# Editing a Minibinder Against a PIN-Family Toxin

The starting design is a 76-residue minibinder with three helices, the second of which makes most of its contacts. Its target is a putative PIN-family toxin component of a toxin-antitoxin system from Pseudomonadota, possibly a single domain of that protein. All structures and binding outcomes here are predictions from a modeled interface, not measurements.

Target sequence: MRVVADTNTIVSALLWQGSPHQLIAAIQDYPIAFYTSRVLLDELADVLPRKKLAKAVQAIGKTPAQLVAEYEGFVNLVTPGSIRRVVRDRDDDAVLACAIAAAADLIVSGDAHLLNLKSFHRIPIVSAGEALARITKASAGT

Starting binder: PELSDEELLRRAAEHQAEFERIFGMPLRPTGPEAEQKLAVFELFLAKQAKRRGRPIEEVDREFDRFVAAYRRRARQ

Predicted structure:
């Protein structure tokens, strides 16, 4: 199963142990792989050093650069092609473009704007909790 | 003009509902990982506000006041 997650979901996964963290941790037990692009990695690297996150990042005991490097170490990099503009936020377009390039099975986001699309080119857009439910259910049905 | 503390607290129910929708758990002003949860939640709210054309500085200020008011209520 090939998964692309938006940047805020990855930030959440790196900083505390909620559903986004559990989804990344599921790599250990389930046949899932995460995909990203250079644009999405650059966005993550821009967000993590922001002053509003400084206390949260320091509580982890790592630098923003270390967190990005750890994420980069287990994700698969793809190079997206052009897509037609689907949403008005260019950061959201980067997630959708990455999903096409990765041939993703799921797009994971907590952003209501993306979630309200329900799917993009037949790729479902779901929350981290729904992604976990789908992964777990698929395994139980084997 | 800035929103009153009462208006910010009225929005607290909306924020709790939105946090629960995103993360599948209740928002709490204190407790384990509260700083991480609040900081990450602000990122989601800021993205929503950017889509509506709101200045980032306004969103940051309102969230800080929300957190302060939310924590005062929790101590009472």
């Amino acid at each position: 199963m090939r998964v692309v997650a938006d940047t805020n979901t990855i930030v959440s996964a790196l900083l505390w142990q909620g559903s986004p963290h559990q989804l990344i941790a599921a790599i250990q037990d389930y046949p899932i792989a995460f995909y990203t692009s250079r644009v999405l990695l650059d966005e993550l690297a821009d967000v993590l050093p922001r002053k509003k996150l400084a206390k949260a990042v320091q509580a982890i005991g790592k630098t923003p650069a270390q967190l990005v490097a750890e994420y980069e170490g287990f994700v698969n990099l793809v190079t997206p092609g052009s897509i037609r503009r689907v949403v008005r936020d260019r950061d959201d377009d980067a997630v959708l473009a990455c999903a096409i390039a990765a041939a993703a099975d799921l797009i994971v986001s907590g952003d209501a704007h993306l979630l309200n699309l329900k799917s993009f080119h037949r790729i479902p857009i779901v929350s981290a909790g729904e992604a976990l439910a789908r992964i777990t259910k698929a395994s139980a049905g084997t | 003009p800035e929103l009153s503390d009462e208006e910010l607290l009225r929005r607290a129910a909306e924020h709790q509902a939105e946090f629960e929708r995103i993360f599948g758990m209740p928002l709490r002003p204190t407790g384990p990982e509260a700083e991480q949860k609040l900081a990450v939640f602000e990122l989601f709210l800021a993205k929503q506000a950017k889509r509506r054309g709101r200045p980032i500085e306004e969103v940051d200020r309102e969230f800080d006041r929300f957190v302060a008011a939310y924590r005062r209520r929790a101590r009472q």

The binder's Phe23, Met25, Gln36 and Lys37 gather around target Trp16, while its Leu43 rests on a hydrophobic patch. Farther along helix 2, Lys47, Lys50 and Arg51 form salt bridges with target aspartates. Each trial edits binder residues in the current lead, the best design so far.

## Trial 1: Ile22 to Val

Ile22, in helix 1, lies against target Gly110. With Val in its place, predicted affinity is lower, and no reliable pose emerges. The extra carbon of isoleucine may be needed to reach a surface where glycine offers no side chain.

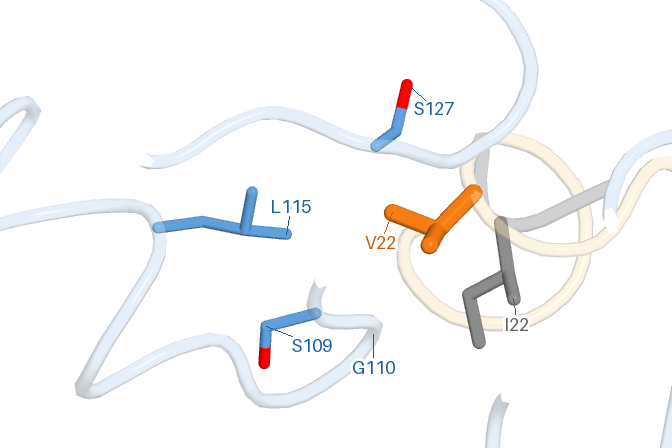
Ile22 to Val near target Gly110 and Leu115, with the old side chain gray, the new one orange and target residues blue. In every panel, a dashed line is a polar contact in that particular model; only those that persist from model to model count as bonds in the text.

## Trial 2: Lys50 to His

Lys50, in helix 2, forms a salt bridge with target Asp91. The edit is predicted to be neutral and is not kept. His50 makes no lasting contact, while binder Asp60 gains a salt bridge with target Lys52. The original bridge seems either dispensable or compensated.

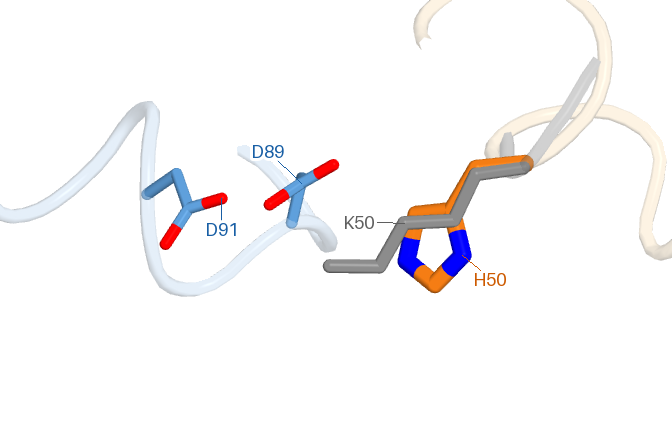
Lys50 to His, with target Asp89 and Asp91.

## Trial 3: Met25 to Phe and Gln48 to Leu

Met25, in the loop after helix 1, touches target Trp16, whereas Gln48, in helix 2, has no consistent target partner. Computed binding goes down, and the binder's placement becomes uncertain. A rigid ring may crowd Trp16, although either edit could be responsible.

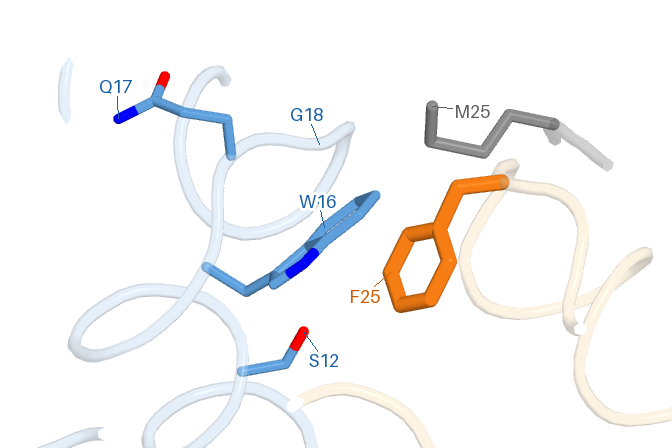
Met25 to Phe, with target Ser12, Trp16, Gln17 and Gly18.

## Trial 4: Leu43 to Arg

Leu43, in helix 2, nestles against target Val11, Val47 and Leu53. The Arg variant is predicted to bind far more weakly and has no dependable pose. Burying a charge among these nonpolar side chains would strip away its water with little return, which probably explains the loss.

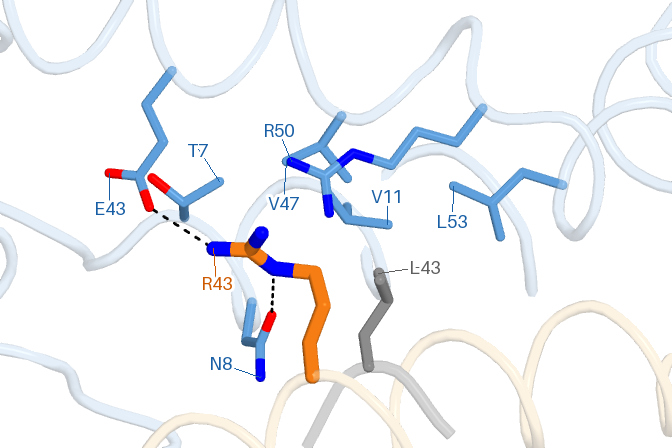
Leu43 to Arg, with target residues including Val11, Val47 and Leu53.

## Trial 5: Ala39 to Trp and Leu43 to Asn

Ala39, in helix 2, only grazes target Lys52, Leu53 and Ala56, while Leu43 covers the hydrophobic patch one turn away. The pair underperforms in silico.

The binder shifts, with Trp39 meeting target Asn8, Val11, Trp16 and Leu53, and Asn43 hydrogen-bonding to target Asn8. Binder Phe23 and Met25 both lose Trp16. The new contacts apparently fail to repay the lost packing, though the two edits cannot be judged separately.

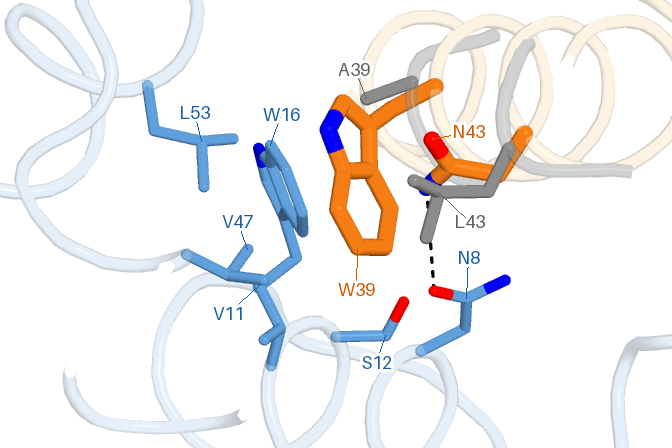
Ala39 to Trp and Leu43 to Asn near target Asn8, Val11, Trp16 and Leu53, with the old binder laid onto the new pose.

## Trial 6: Met25 to Ala

This edit shortens the loop methionine that leans on target Trp16. Predicted affinity is higher, and the variant becomes the current lead. Ala25 still touches Trp16, suggesting that a methyl group supplies the useful contact without the cost of fitting and ordering a long, flexible chain.

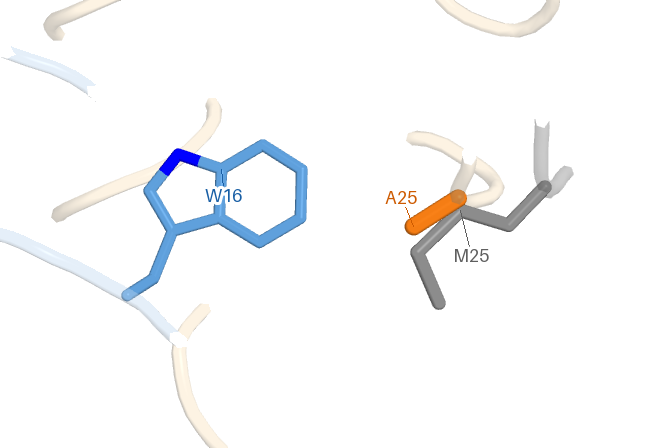
Met25 to Ala, with target Trp16.

## Trial 7: Glu33 to Leu

In the current lead, loop residue Glu33 touches target Trp16 and hydrogen-bonds to the backbone of target Gln17. Computed binding is essentially unchanged with Leu, so Glu33 stays. Leu33 loses the hydrogen bond but keeps the Trp16 contact, and binder Val40 now reaches that ring too. Nonpolar packing may offset the missing bond.

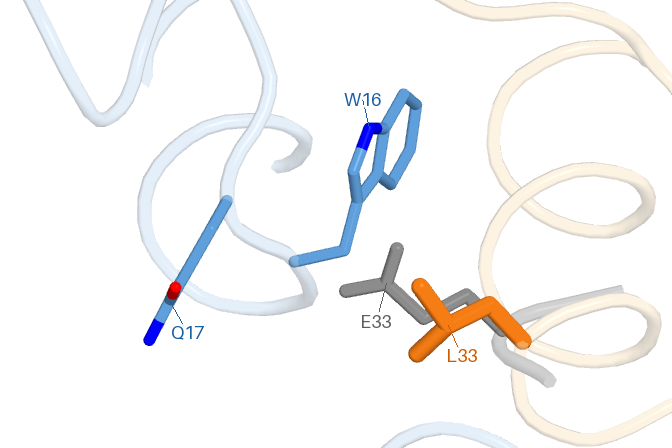
Glu33 to Leu, with target Trp16 and Gln17.

## Trial 8: Ala25 to Asn

Ala25 sets its methyl group against target Trp16. Replacing it with Asn is predicted to be deleterious. Asn25 scarcely reaches the ring, although binder Phe19 gains a contact there. A polar amide probably suits this spot less well than a small nonpolar group.

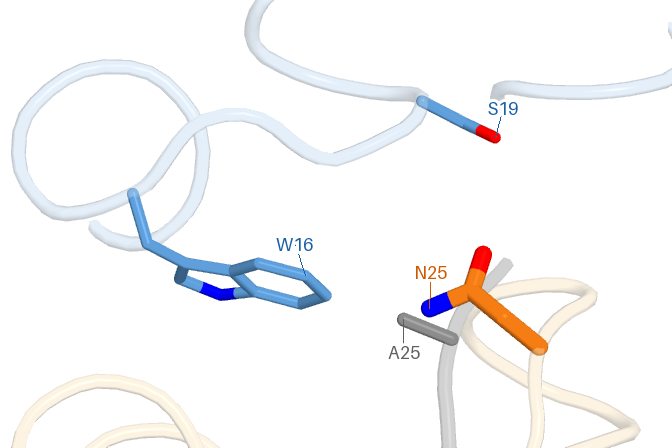
Ala25 to Asn, with target Trp16 and Ser19.

## Trial 9: Lys37 to Phe

Lys37, in helix 2, lies alongside target Trp16. The Phe variant is predicted to bind more weakly. Phe37 finds no stable contact, and binder Glu33 loses its hydrogen bond to target Gln17, despite new packing by binder Pro26 and Val40. Flexible lysine may follow the tryptophan surface in a way a rigid ring cannot.

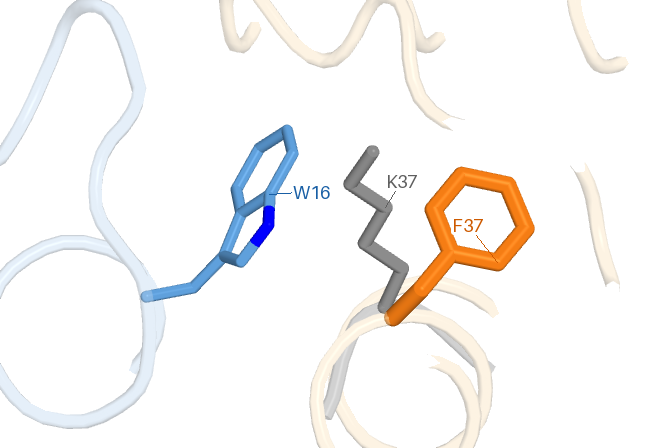
Lys37 to Phe, with target Trp16.

## Trial 10: Phe23 to Ser and Phe44 to Val

Phe23, in helix 1, contacts target Asn8, Ser12, Trp16, Pro20 and Gly110, and shares a backbone hydrogen bond with target Ser19. Phe44, in helix 2, merely brushes target Asn8, Gly110 and Ala112. Computed binding goes down sharply.

Both smaller residues only skim the target, and binder Glu18 comes close to the like-charged target Asp111. Losing the extensive packing of Phe23 is the likelier cause, but the trial does not isolate it.

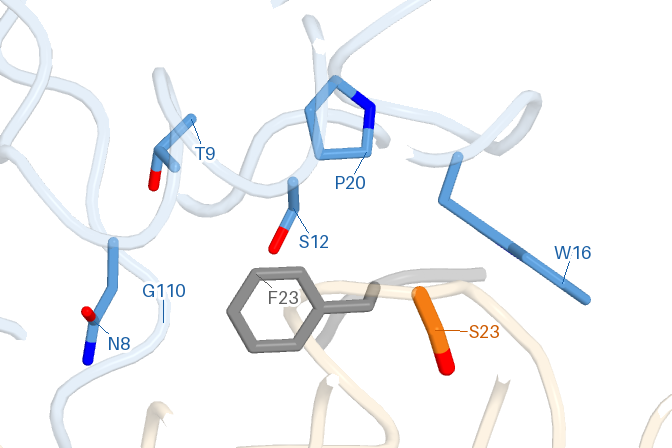
Phe23 to Ser, with target residues including Ser12, Trp16, Pro20 and Gly110.

## Trial 11: Phe23 to Gly and Asp64 to Tyr

Phe23 fills the space among target Ser12, Trp16, Pro20 and Gly110, and Asp64, in helix 3, pairs with target Lys52. Predicted affinity is far lower, and the complex cannot be modeled with confidence. Glycine removes the ring and may loosen the helix, while tyrosine removes the bridging charge. Either or both could matter.

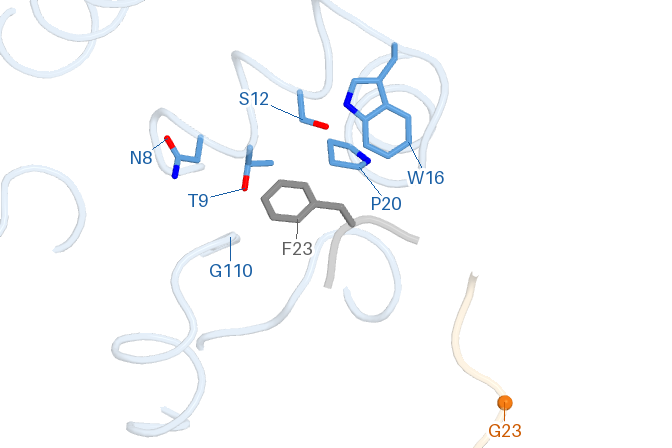
Phe23 to Gly near target Ser12, Trp16, Pro20 and Gly110, with the variant laid onto the earlier design's pose.

## Trial 12: Arg51 to Lys

Arg51, in helix 2, forms a salt bridge with target Asp111 and rests against target His113. The Lys variant underperforms in silico by a wide margin, with no trustworthy pose. Since the charge is preserved, the site probably depends on arginine's reach and its flat guanidinium group, which can donate several hydrogen bonds.

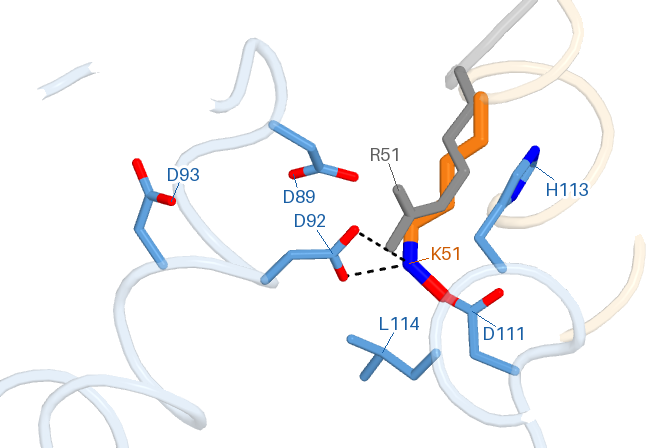
Arg51 to Lys, with target residues including Asp92, Asp111 and His113.

## Trial 13: Glu14 to Ala and Ala25 to Phe

Glu14, in helix 1, has no regular target contact, while Ala25 touches target Trp16. Together the edits are predicted to be strongly deleterious, leaving the pose unresolved. As in trial 3, a bulky ring at position 25 is a plausible cause, but a second edit again prevents firm attribution.

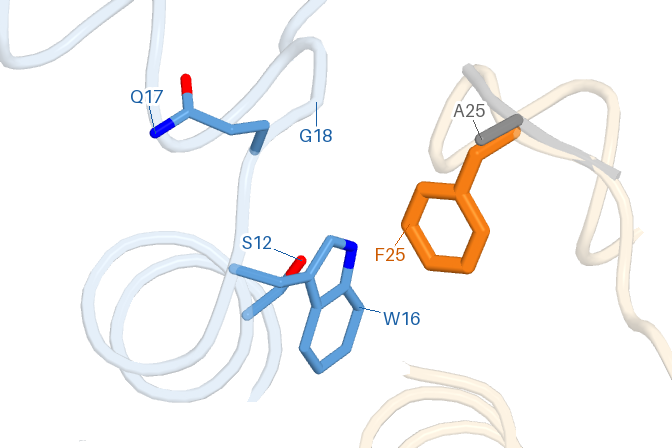
Ala25 to Phe, with target Ser12, Trp16, Gln17 and Gly18.

## Trial 14: Phe23 to Tyr and Pro29 to Ala

Phe23 sits among target Asn8, Ser12, Trp16, Pro20 and Gly110, while loop residue Pro29 makes no persistent contact. Computed binding goes up, and both edits join Ala25 in the current lead.

Tyr23 retains most of the ring's packing and adds a hydrogen bond to the backbone of target Gly110. Binder Phe44 also settles against target Ala112, while Ala29 remains without a partner. The new hydrogen bond is an attractive explanation, although the altered loop may contribute.

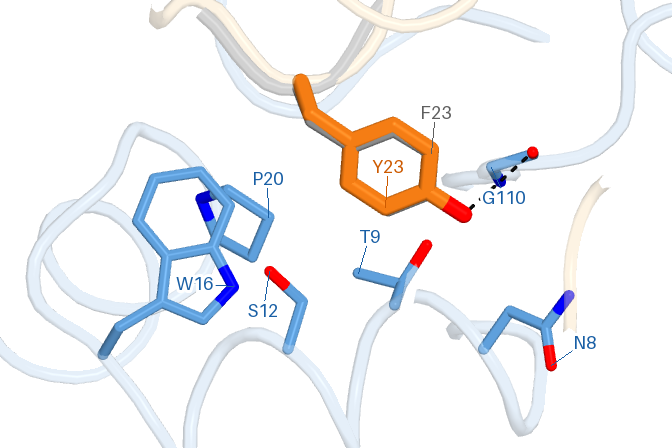
Phe23 to Tyr, with target residues including Ser12, Trp16, Pro20 and Gly110.

## Trial 15: Arg28 to Gln

Arg28 lies in the loop and does not consistently touch the target. The Gln variant is predicted to bind more tightly and becomes the current lead. Gln28 has no regular partner either, though binder Gln36 gains a contact with target Ile60. The effect may be indirect, as contacts at position 28 do not explain it.

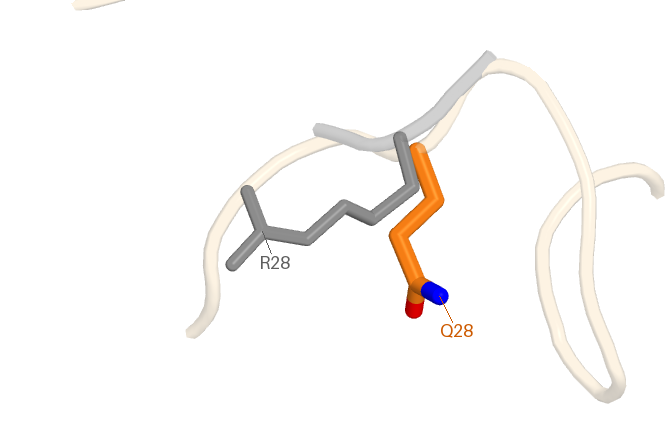
Arg28 to Gln, with no target residue close enough to be drawn.

## Trial 16: Lys37 to Pro

Lys37 flanks target Trp16 from helix 2. With Pro there, predicted affinity is much lower. Pro37 still touches Trp16, and binder Phe19 joins it, but binder Glu33 loses both its Trp16 contact and its hydrogen bond to target Gln17. Proline lacks a backbone amide hydrogen and may distort the helix and adjoining loop.

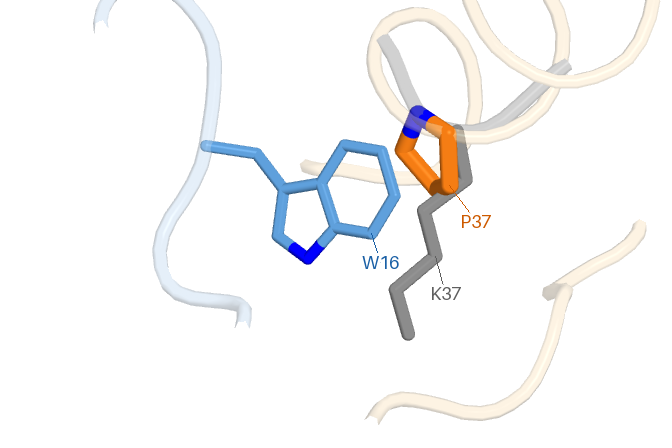
Lys37 to Pro, with target Trp16.

## Trial 17: Lys47 to Arg

In the current lead, Lys47 of helix 2 forms salt bridges with target Asp89 and Asp92 and touches target Asp111. The edit is predicted to be neutral, so Lys47 stays. Arg47 pairs with target Asp91, Asp92 and Asp111, and binder Arg51 gains a hydrogen bond to target His113. This acidic cluster seems to accommodate either cation by exchanging partners.

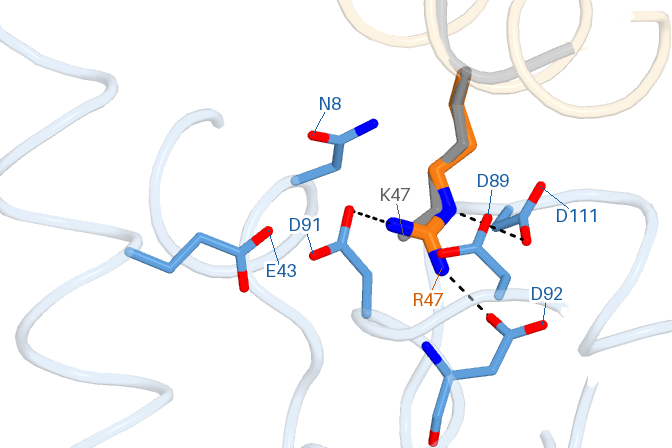
Lys47 to Arg, with target residues including Asp89, Asp91, Asp92 and Asp111.

## The resulting design

The best design comes from trial 15 and carries Phe23 to Tyr, Met25 to Ala, Arg28 to Gln and Pro29 to Ala. Its predicted affinity is far higher than that of the start, and its interface is modeled with confidence.

Final binder: PELSDEELLRRAAEHQAEFERIYGAPLQATGPEAEQKLAVFELFLAKQAKRRGRPIEEVDREFDRFVAAYRRRARQ

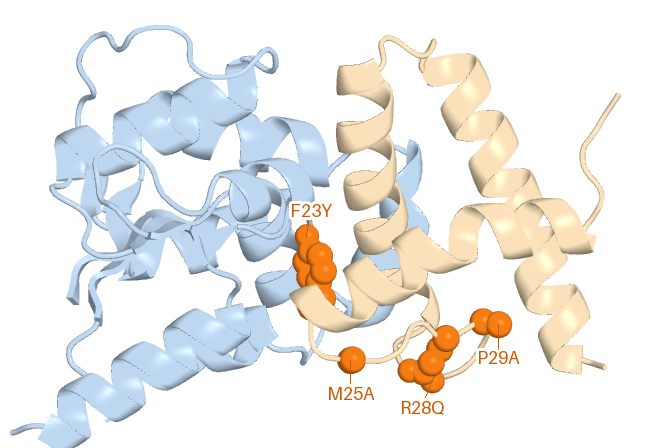
The final complex, with the target pale blue, the binder pale orange and side chains that differ from the start as orange spheres.

## What this target wants from a binder

Around target Trp16 and Gly110, the predictions favor an aromatic ring at binder position 23, where Tyr can also hydrogen-bond to the target backbone. They prefer small, nonpolar Ala at 25, Ile over Val at 22, and Lys over Phe or Pro at 37. Gln is favored over Arg at 28 for reasons that remain unclear.

Along helix 2, the predictions favor hydrophobic Leu43 against target Val11, Val47 and Leu53, followed by positive charges facing the target's aspartates. Binder position 47 accepts Lys or Arg, whereas 51 strongly prefers Arg. There is some latitude elsewhere, with His tolerated at 50 and Leu at loop position 33.

The modeled results argue against a charge at binder position 43 or a proline at 37. On the less certain evidence of paired edits, they also discourage a polar amide at 43, a bulky ring at 25 and loss of the ring at 23.